The target was a histidine kinase from Paenibacillus, possibly a single domain of it.

Target sequence: MIHIAVCDDDLPTTDLVERLILGTQNNFSEKIDISIFYSGESFSKAIQRSCPFDIILMDIEMEGMDGIKAGYVLRANDENDIVQLIYISSHEEYHLQLFDVQPSGFIKKPIEPQIFKHKLISTIQKVIRKRQQGKKNFLPVHQKGKEVLTPFRDIVYLESNIRRVFLYTKNEKIEYYSTLNEEEQKLPVSVFIRIHQSYIVNFYFIKEISYKKVVLVTGKELPISEKKSVSVRKNYLKFRGNLVG

Starting nanobody binder, numbered sequentially: QVKLEESGGGSVQTGGSLRLTCAASGRTSSLGAMGWFRQAPGKEREFVSGILLDADYTGYADSVKGRFTISRDNAKNTVDLQMNSLKPEDTAIYYCAASPRPGRLSRADEYPYWGQGTQVTVSS

Computed backbone of the complex, before any changes:
């Protein structure tokens, strides 16, 4: 779900912006959720603890707290650095005053529907890409109704345990319901290799490789299946070649 | 050039209160944010509380929420930290910091101006 906030004290403008946002829904499989704020104060209160929005469309000129001050409130918490902030204003000269707010974009009033939609679609695509980039660097692990994202760089090896997998990281051992066949499909082949029916290992943690075993940097020794011995050694040589080149 | 002077430190028993004041002098009209940091012996400096001067926004570290209140007096260019329900864990040197640009309140590296610090000691 993509969460979009609209903050403008002008009702016709919020109505227009809401319609334009909803008009982009067919471009995305993700649901779009819209929250409308008619003041900088109400927006600031809504984000006081944490900001639930991915994209904020902010009018600059509002009575009371203006959009620049609302932007300062947003950026005062560094957890909000990833939030996409787009200003809407009749006055392009604000562009220099907005440097400290670090906006993602600016839309000039009067709002041109085609220009607005193009900017919004591009911004939504950026949010989706950043979410996908985060998933590419992490293994999702499901335990007791929670999803824990484990960085690939921290995973030393995986071990099969009946209907469960042991995930061995640098710091801990995690047990969860899965199979090595399922986990192998989620792991990048440039970083991980199945050496045995019971083991998947991270190439970066291999200290030594021999005919029948892998010795990890931790000192742990893991067997290589006889059927996999040739393929494991070929893939390890390829990995070492890529480290140099 | 901005100078910061802390006052109001001292010794207090657990459960007591203190009020710290940071007075800013010099080119203070350009300040956008002010904050309080503290450093206990053998520990790294940590964020306590901060305030945006132009946006009426305050932030607090989780360890002090509900006990400490940051406030400002624009006429005097001062920022106060009211510290209530003090604990021995609050014992530290408290530093005032200021920045000409609004920024991330909890990030010490965003503050170019620092005071000399004032000692707060909370005895059991």
């Amino acid at each position: 779900m993509i969460h979009i906030a609209v903050c403008d004290d002008d009702l016709p403008t919020t109505d227009l912006v809401e319609r334009l946002i909803l008009g982009t829904q067919n471009n995305f499989s993700e649901k779009i959720d819209i929250s409308i704020f008619y003041s900088g104060e109400s927006f600031s209160k809504a984000i006081q603890r944490s900001c639930p929005f991915d994209i904020i469309l902010m009018d600059i000129e509002m009575e009371g707290m203006d959009g620049i001050k609302a932007g300062y409130v947003l950026r005062a918490n560094d957890e909000n650095d990833i939030v996409q902030l787009i200003y809407i204003s009749s006055h392009e000269e604000y562009h220099l005053q907005l440097f400290d707010v670090q906006p993602s974009g600016f839309i000039k009033k009067p709002i041109e529907p085609q220009i607005f939609k193009h900017k919004l679609i591009s911004t939504i695509q950026k949010v989706i890409r950043k979410r996908q980039q985060g998933k590419k660097n992490f293994l999702p692990v499901h335990q007791k109704g929670k999803e824990v994202l484990t960085p690939f760089r921290d995973i030393v090896y995986l071990e099969s345990n009946i209907r469960r997998v042991f995930l061995y990281t640098k710091n801990e051992k995690i047990e969860y319901y899965s199979t090595l066949n399922e986990e192998e499909q989620k792991l990048p082949v440039s970083v991980f290799i199945r050496i045995h029916q019971s083991y998947i290992v991270n190439f970066y943690f291999i200290k030594e490789i021999s005919y029948k075993k892998v010795v990890l940097v931790t000192g742990k020794e893991l067997p290589i299946s006889e059927k996999k011995s040739v393929s494991v050694r070929k893939n390890y040589l390829k990995f070492r070649g890529n480290l140099v080149g | 050039q901005v100078k910061l002077e802390e006052s109001g430190g001292g010794s207090v028993q657990t459960g007591g209160s203190l009020r710290l004041t940071c007075a800013a002098s010099g080119r203070t009209s350009s300040l956008g944010a002010m904050g309080w940091f503290r450093q206990a012996p053998g520990k790294e400096r940590e964020f306590v509380s901060g305030i945006l001067l132009d946006a009426d926004y305050t932030g607090y570290a989780d360890s002090v929420k509900g006990r400490f209140t940051i406030s400002r007096d624009n006429a005097k260019n001062t920022v106060d930290l009211q510290m209530n329900s003090l604990k021995p864990e609050d014992t530290a040197i408290y530093y005032c910091a200021a920045s000409p640009r609004p920024g991330r309140l909890s990030r010490a590296d965003e503050y170019p101006y620092w005071g000399q610090g004032t000692q707060v000691t909370v005895s059991s």

Every structure and binding outcome described here was predicted by computation rather than measured.

Round 1 made R101->K and G103->Y in the binder's CDR3. R101 had formed a salt bridge with target D100, while G103 only grazed target R75 and A76. The pair seemed unfavorable to predicted binding, and the starting design remained the baseline. The variant could not be placed reliably. Lysine keeps the charge but may have reached D100 less well, or tyrosine may have crowded the space beside glycine.

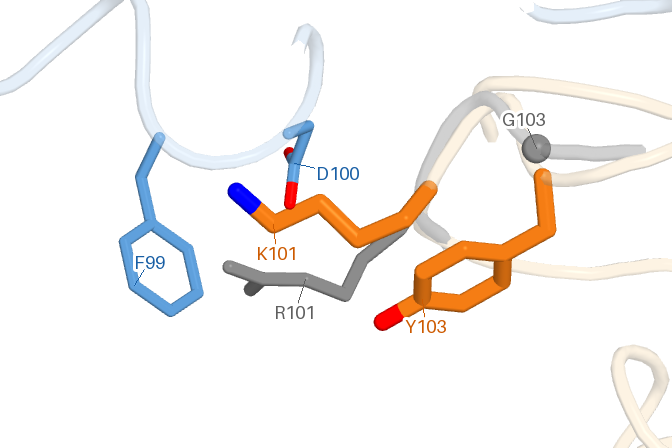
R101->K and G103->Y overlaid on the baseline pose near target F99 and D100, with old side chains gray, new ones orange and target residues blue. Dashes in these pictures mark polar contacts in a single prediction; the text follows the consensus of the predictions, so the two can differ.

Round 2 made D109->E and E110->L at CDR3 positions without steady target contact. These left a stronger predicted binder, which became the baseline. Neither new residue engaged the target, but binder R104 now lay against target R75, despite their like charges, and hydrogen-bonded to the backbone of target D100. The benefit may have come indirectly, through loop shape.

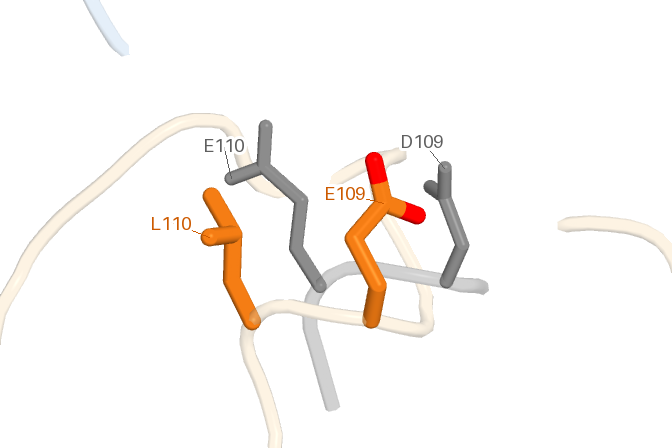
D109->E and E110->L, with no target residue close enough to show.

Round 3 combined S29->F in CDR1 with A55->V in CDR2. S29 had no lasting contact, and A55 just brushed target M65 and V73. The result was a predicted improvement on the baseline, and both were kept. F29 stayed unengaged, while V55 nestled against target M65, K69 and V73. Binder L52 lost contact with V73, and R104 lost its bond to the D100 backbone. Valine's added nonpolar bulk plausibly filled a gap, although its effect was not isolated.

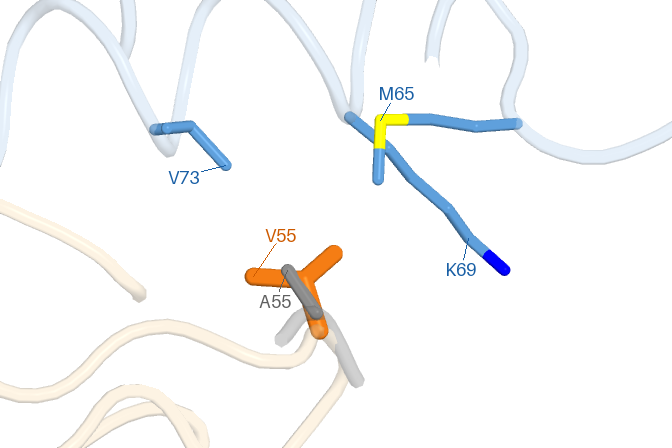
A55->V beside target M65, K69 and V73.

Round 4 made R101->N and R104->D. R101 had paired with target D100. R104 had touched target R75 and D78, formed a salt bridge with D81 and hydrogen-bonded to Q102. The substitutions appeared strongly unfavorable to predicted binding and were discarded. No dependable pose emerged. Removing two positive charges and adding a negative one probably suited this acidic patch poorly.

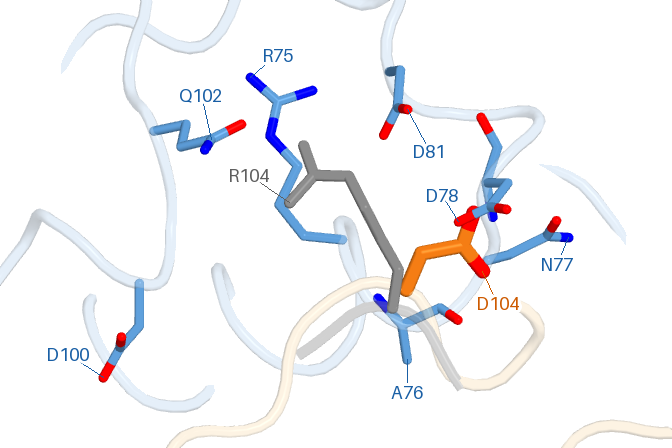
R104->D overlaid on the baseline pose near target R75, D78, D81 and D100.

Round 5 paired Y57->T in CDR2 with R104->Y. Y57 had rested on target Q48, V73 and A76, and R104 held its salt bridge to target D81. The pair left a much weaker predicted binder, so the baseline stood. The binding position became uncertain. Threonine covers far less surface than an aromatic ring, and tyrosine cannot replace arginine's charge; either could have mattered.

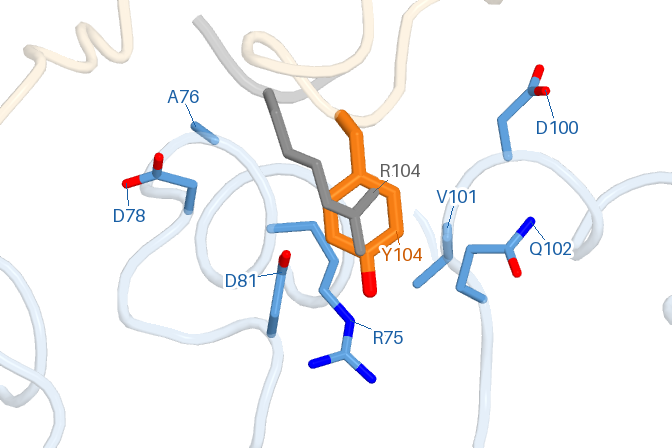
R104->Y near target R75, D78, D81 and Q102.

Round 6 made Y57->F and L105->V. Both original residues had touched target A76, Y57 as part of its wider footprint and L105 in CDR3 through packing and a backbone-to-backbone hydrogen bond. The prediction was a large regression from the baseline, and neither was retained. No trustworthy complex was obtained. Though both changes look conservative, the missing hydroxyl may have mattered, or valine's branching near the backbone may have disturbed the fit against A76.

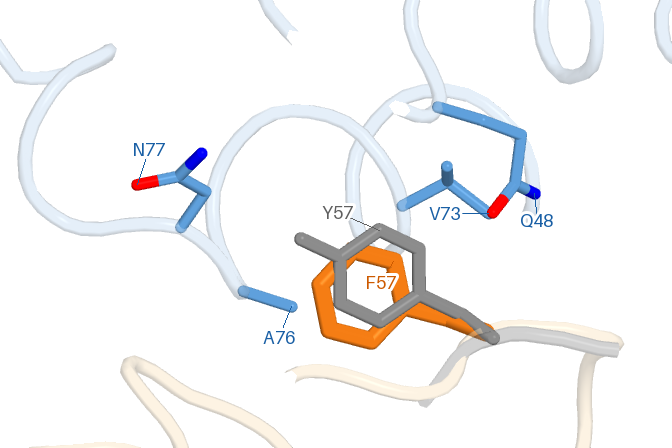
Y57->F near target Q48, V73, A76 and N77.

Round 7 made L105->P and R107->Y in CDR3. L105 had been bonded to the backbone of target A76, and R107 had leaned on target D78. The pair seemed highly unfavorable to predicted binding and was dropped. The model found no convincing pose. Proline lacks an amide hydrogen and restricts the backbone, so it may have broken the A76 bond, while tyrosine removed a positive charge beside D78.

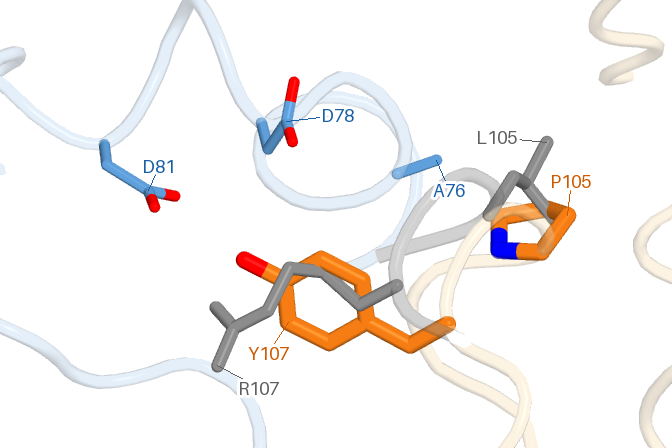
L105->P and R107->Y near target A76, D78 and D81.

Round 8 combined L52->K in CDR2 with R101->N. L52 had sat against target Y72 and A76, and R101 had paired with target D100. These left a far weaker predicted binder, and the baseline was unchanged. The variant had no reliable placement. A charge on a nonpolar helix face and the loss of a salt bridge were both plausible costs.

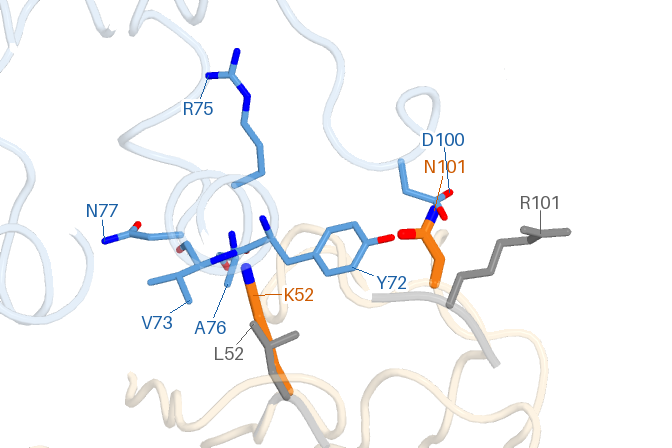
L52->K and R101->N overlaid on the baseline pose near target Y72, A76 and D100.

Round 9 made R104->K and L105->F. R104 had reached target R75, D78, D81 and Q102, while L105 lay against target A76. The pair was predicted to fall well below the baseline and was set aside. Its pose was unresolved. Lysine offers fewer hydrogen bonds than arginine, and phenylalanine may have been too bulky for the space beside A76.

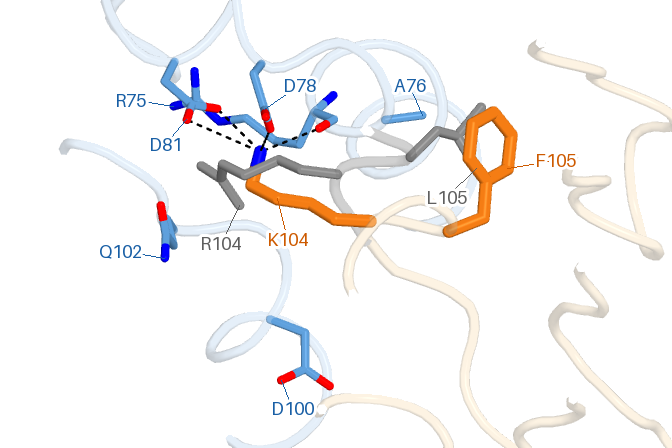
R104->K and L105->F near target R75, A76, D78 and D81.

Round 10 made G32->A in CDR1 and R104->P. G32 had no steady contact, whereas R104 had its salt bridge to target D81 and sat near the like-charged R75. The pair appeared favorable to predicted binding and formed the new baseline. A32 remained unengaged, P104 touched only target D78, and binder P102 gained contact with target D100. The D81 salt bridge was therefore dispensable here. Proline may have stiffened the loop and relieved repulsion from R75, though A32 could also have contributed.

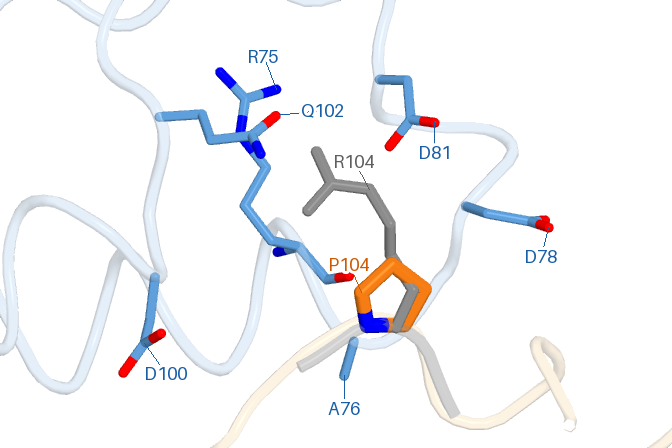
R104->P near target R75, D78, D81 and D100.

Round 11 made D56->G in CDR2 with S99->K and P112->N in CDR3. Only D56 had engaged the target, through a backbone hydrogen bond to Q48. The three left a stronger predicted binder and were carried forward. None of the new residues made steady contact, but binder D54 gained a salt bridge with target K69, while V55 lost touch with target V73. Glycine's flexibility may have let CDR2 shift toward K69, although the three effects could not be separated.

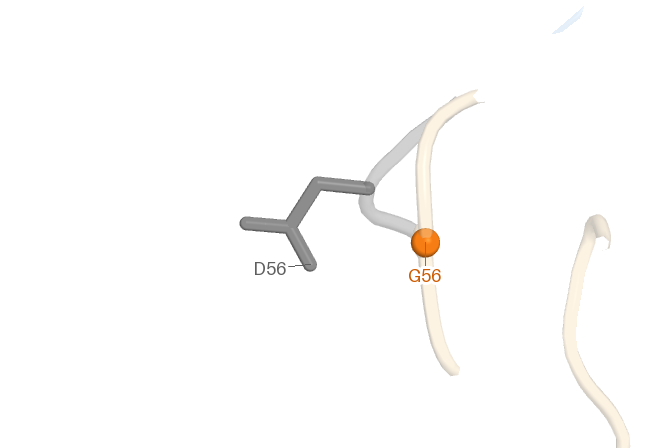
D56->G, with no target residue near enough to draw.

Round 12 made V55->I, Y57->V and R101->G. V55 had contacted target M65 and K69, Y57 had covered target Q48, V73 and A76, and R101 had paired with target D100. This was a steep predicted regression, and the baseline was retained. No credible pose remained. Losing the ring and the salt bridge together probably removed too much support, leaving isoleucine's own effect unknown.

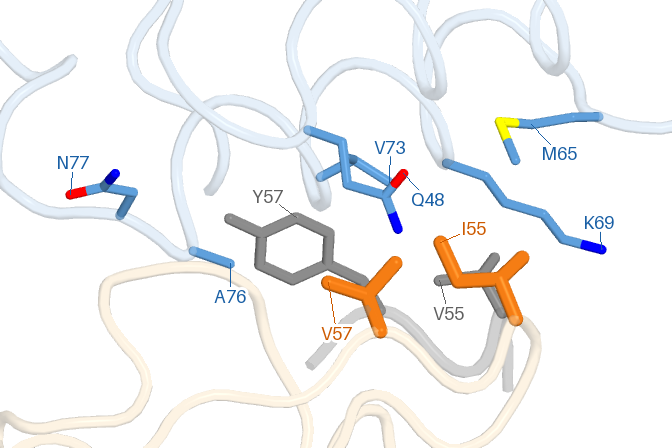
V55->I and Y57->V near target Q48, M65, K69, V73 and A76.

Round 13 made P104->M and S106->L in CDR3. P104 had rested against target D78, to which S106 had a hydrogen bond. The pair seemed very unfavorable to predicted binding and was rejected. Both new side chains touched D78, but the hydrogen bond was gone, and binder L52 lost a contact it had regained with target V73. Nonpolar packing probably compensated poorly for the carboxylate's lost polar partner, and methionine may have loosened the loop.

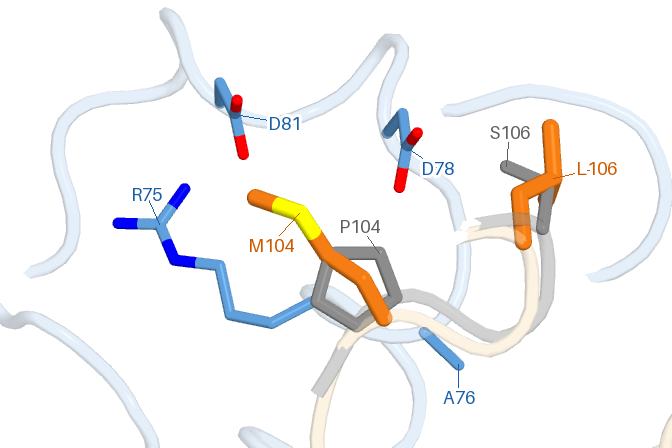
P104->M and S106->L near target R75, A76, D78 and D81.

Round 14 made G56->S and P104->R. G56 had no steady contact, and P104 had touched target D78. These left a much weaker predicted binder, so the baseline held. S56 stayed unengaged, and R104 touched D78 and restored the salt bridge to target D81, while binder L52 lost contact with target V73. The contacts alone did not explain so large a fall; glycine and proline may have mattered mainly for loop shape.

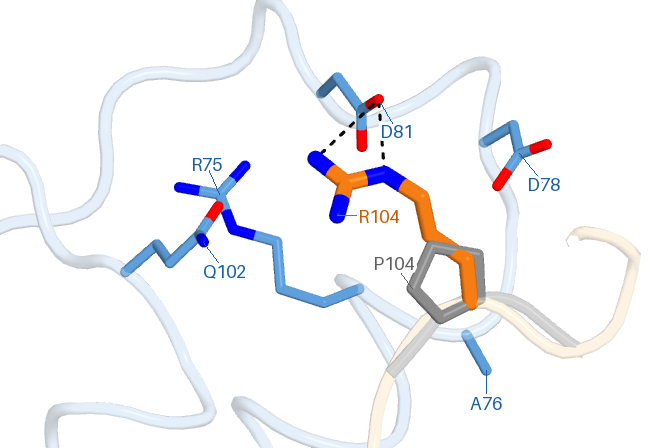
P104->R near target R75, D78, D81 and Q102.

The best design was that of round 11, which had a confidently modelled interface and was predicted to bind far better than the start. It carried S29->F, G32->A, A55->V, D56->G, S99->K, R104->P, D109->E, E110->L and P112->N.

Final sequence: QVKLEESGGGSVQTGGSLRLTCAASGRTFSLAAMGWFRQAPGKEREFVSGILLDVGYTGYADSVKGRFTISRDNAKNTVDLQMNSLKPEDTAIYYCAAKPRPGPLSRAELYNYWGQGTQVTVSS

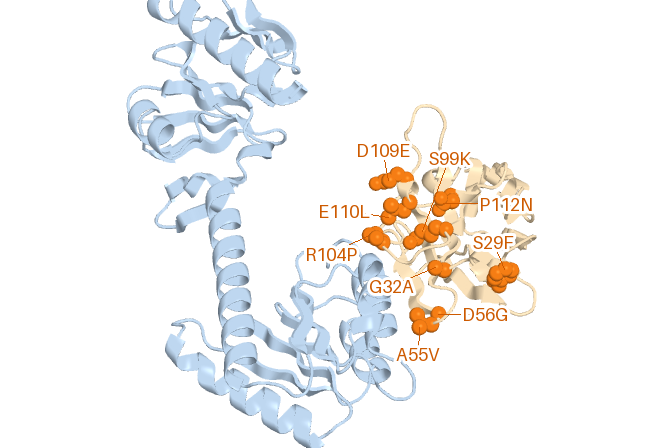
The whole final complex, with the target pale blue, the binder pale orange and side chains that differ from the start as orange spheres.

The predictions favored nonpolar and aromatic cover for the target's helical face at Y72, V73 and A76, supplied by binder L52, Y57, P102 and L105, with L105 also bonding to the A76 backbone. Beside this, they favored a compact hydrophobic V55 against target M65 and K69. Polar partners lined the edges: acidic D54 for target K69, basic R101 for target D100, and the S106 hydroxyl for target D78. Glycine at binder position 56 and proline at 104 were preferred together, probably for their backbone properties.

Every variant that replaced binder L52, Y57, R101 or L105 fared worse in prediction, even with similar side chains, although each carried other substitutions too. The predictions thus argued against disturbing those positions, against acidic or solely nonpolar partners for the target's aspartates, and against assuming that an extra salt bridge outweighs a well-shaped loop.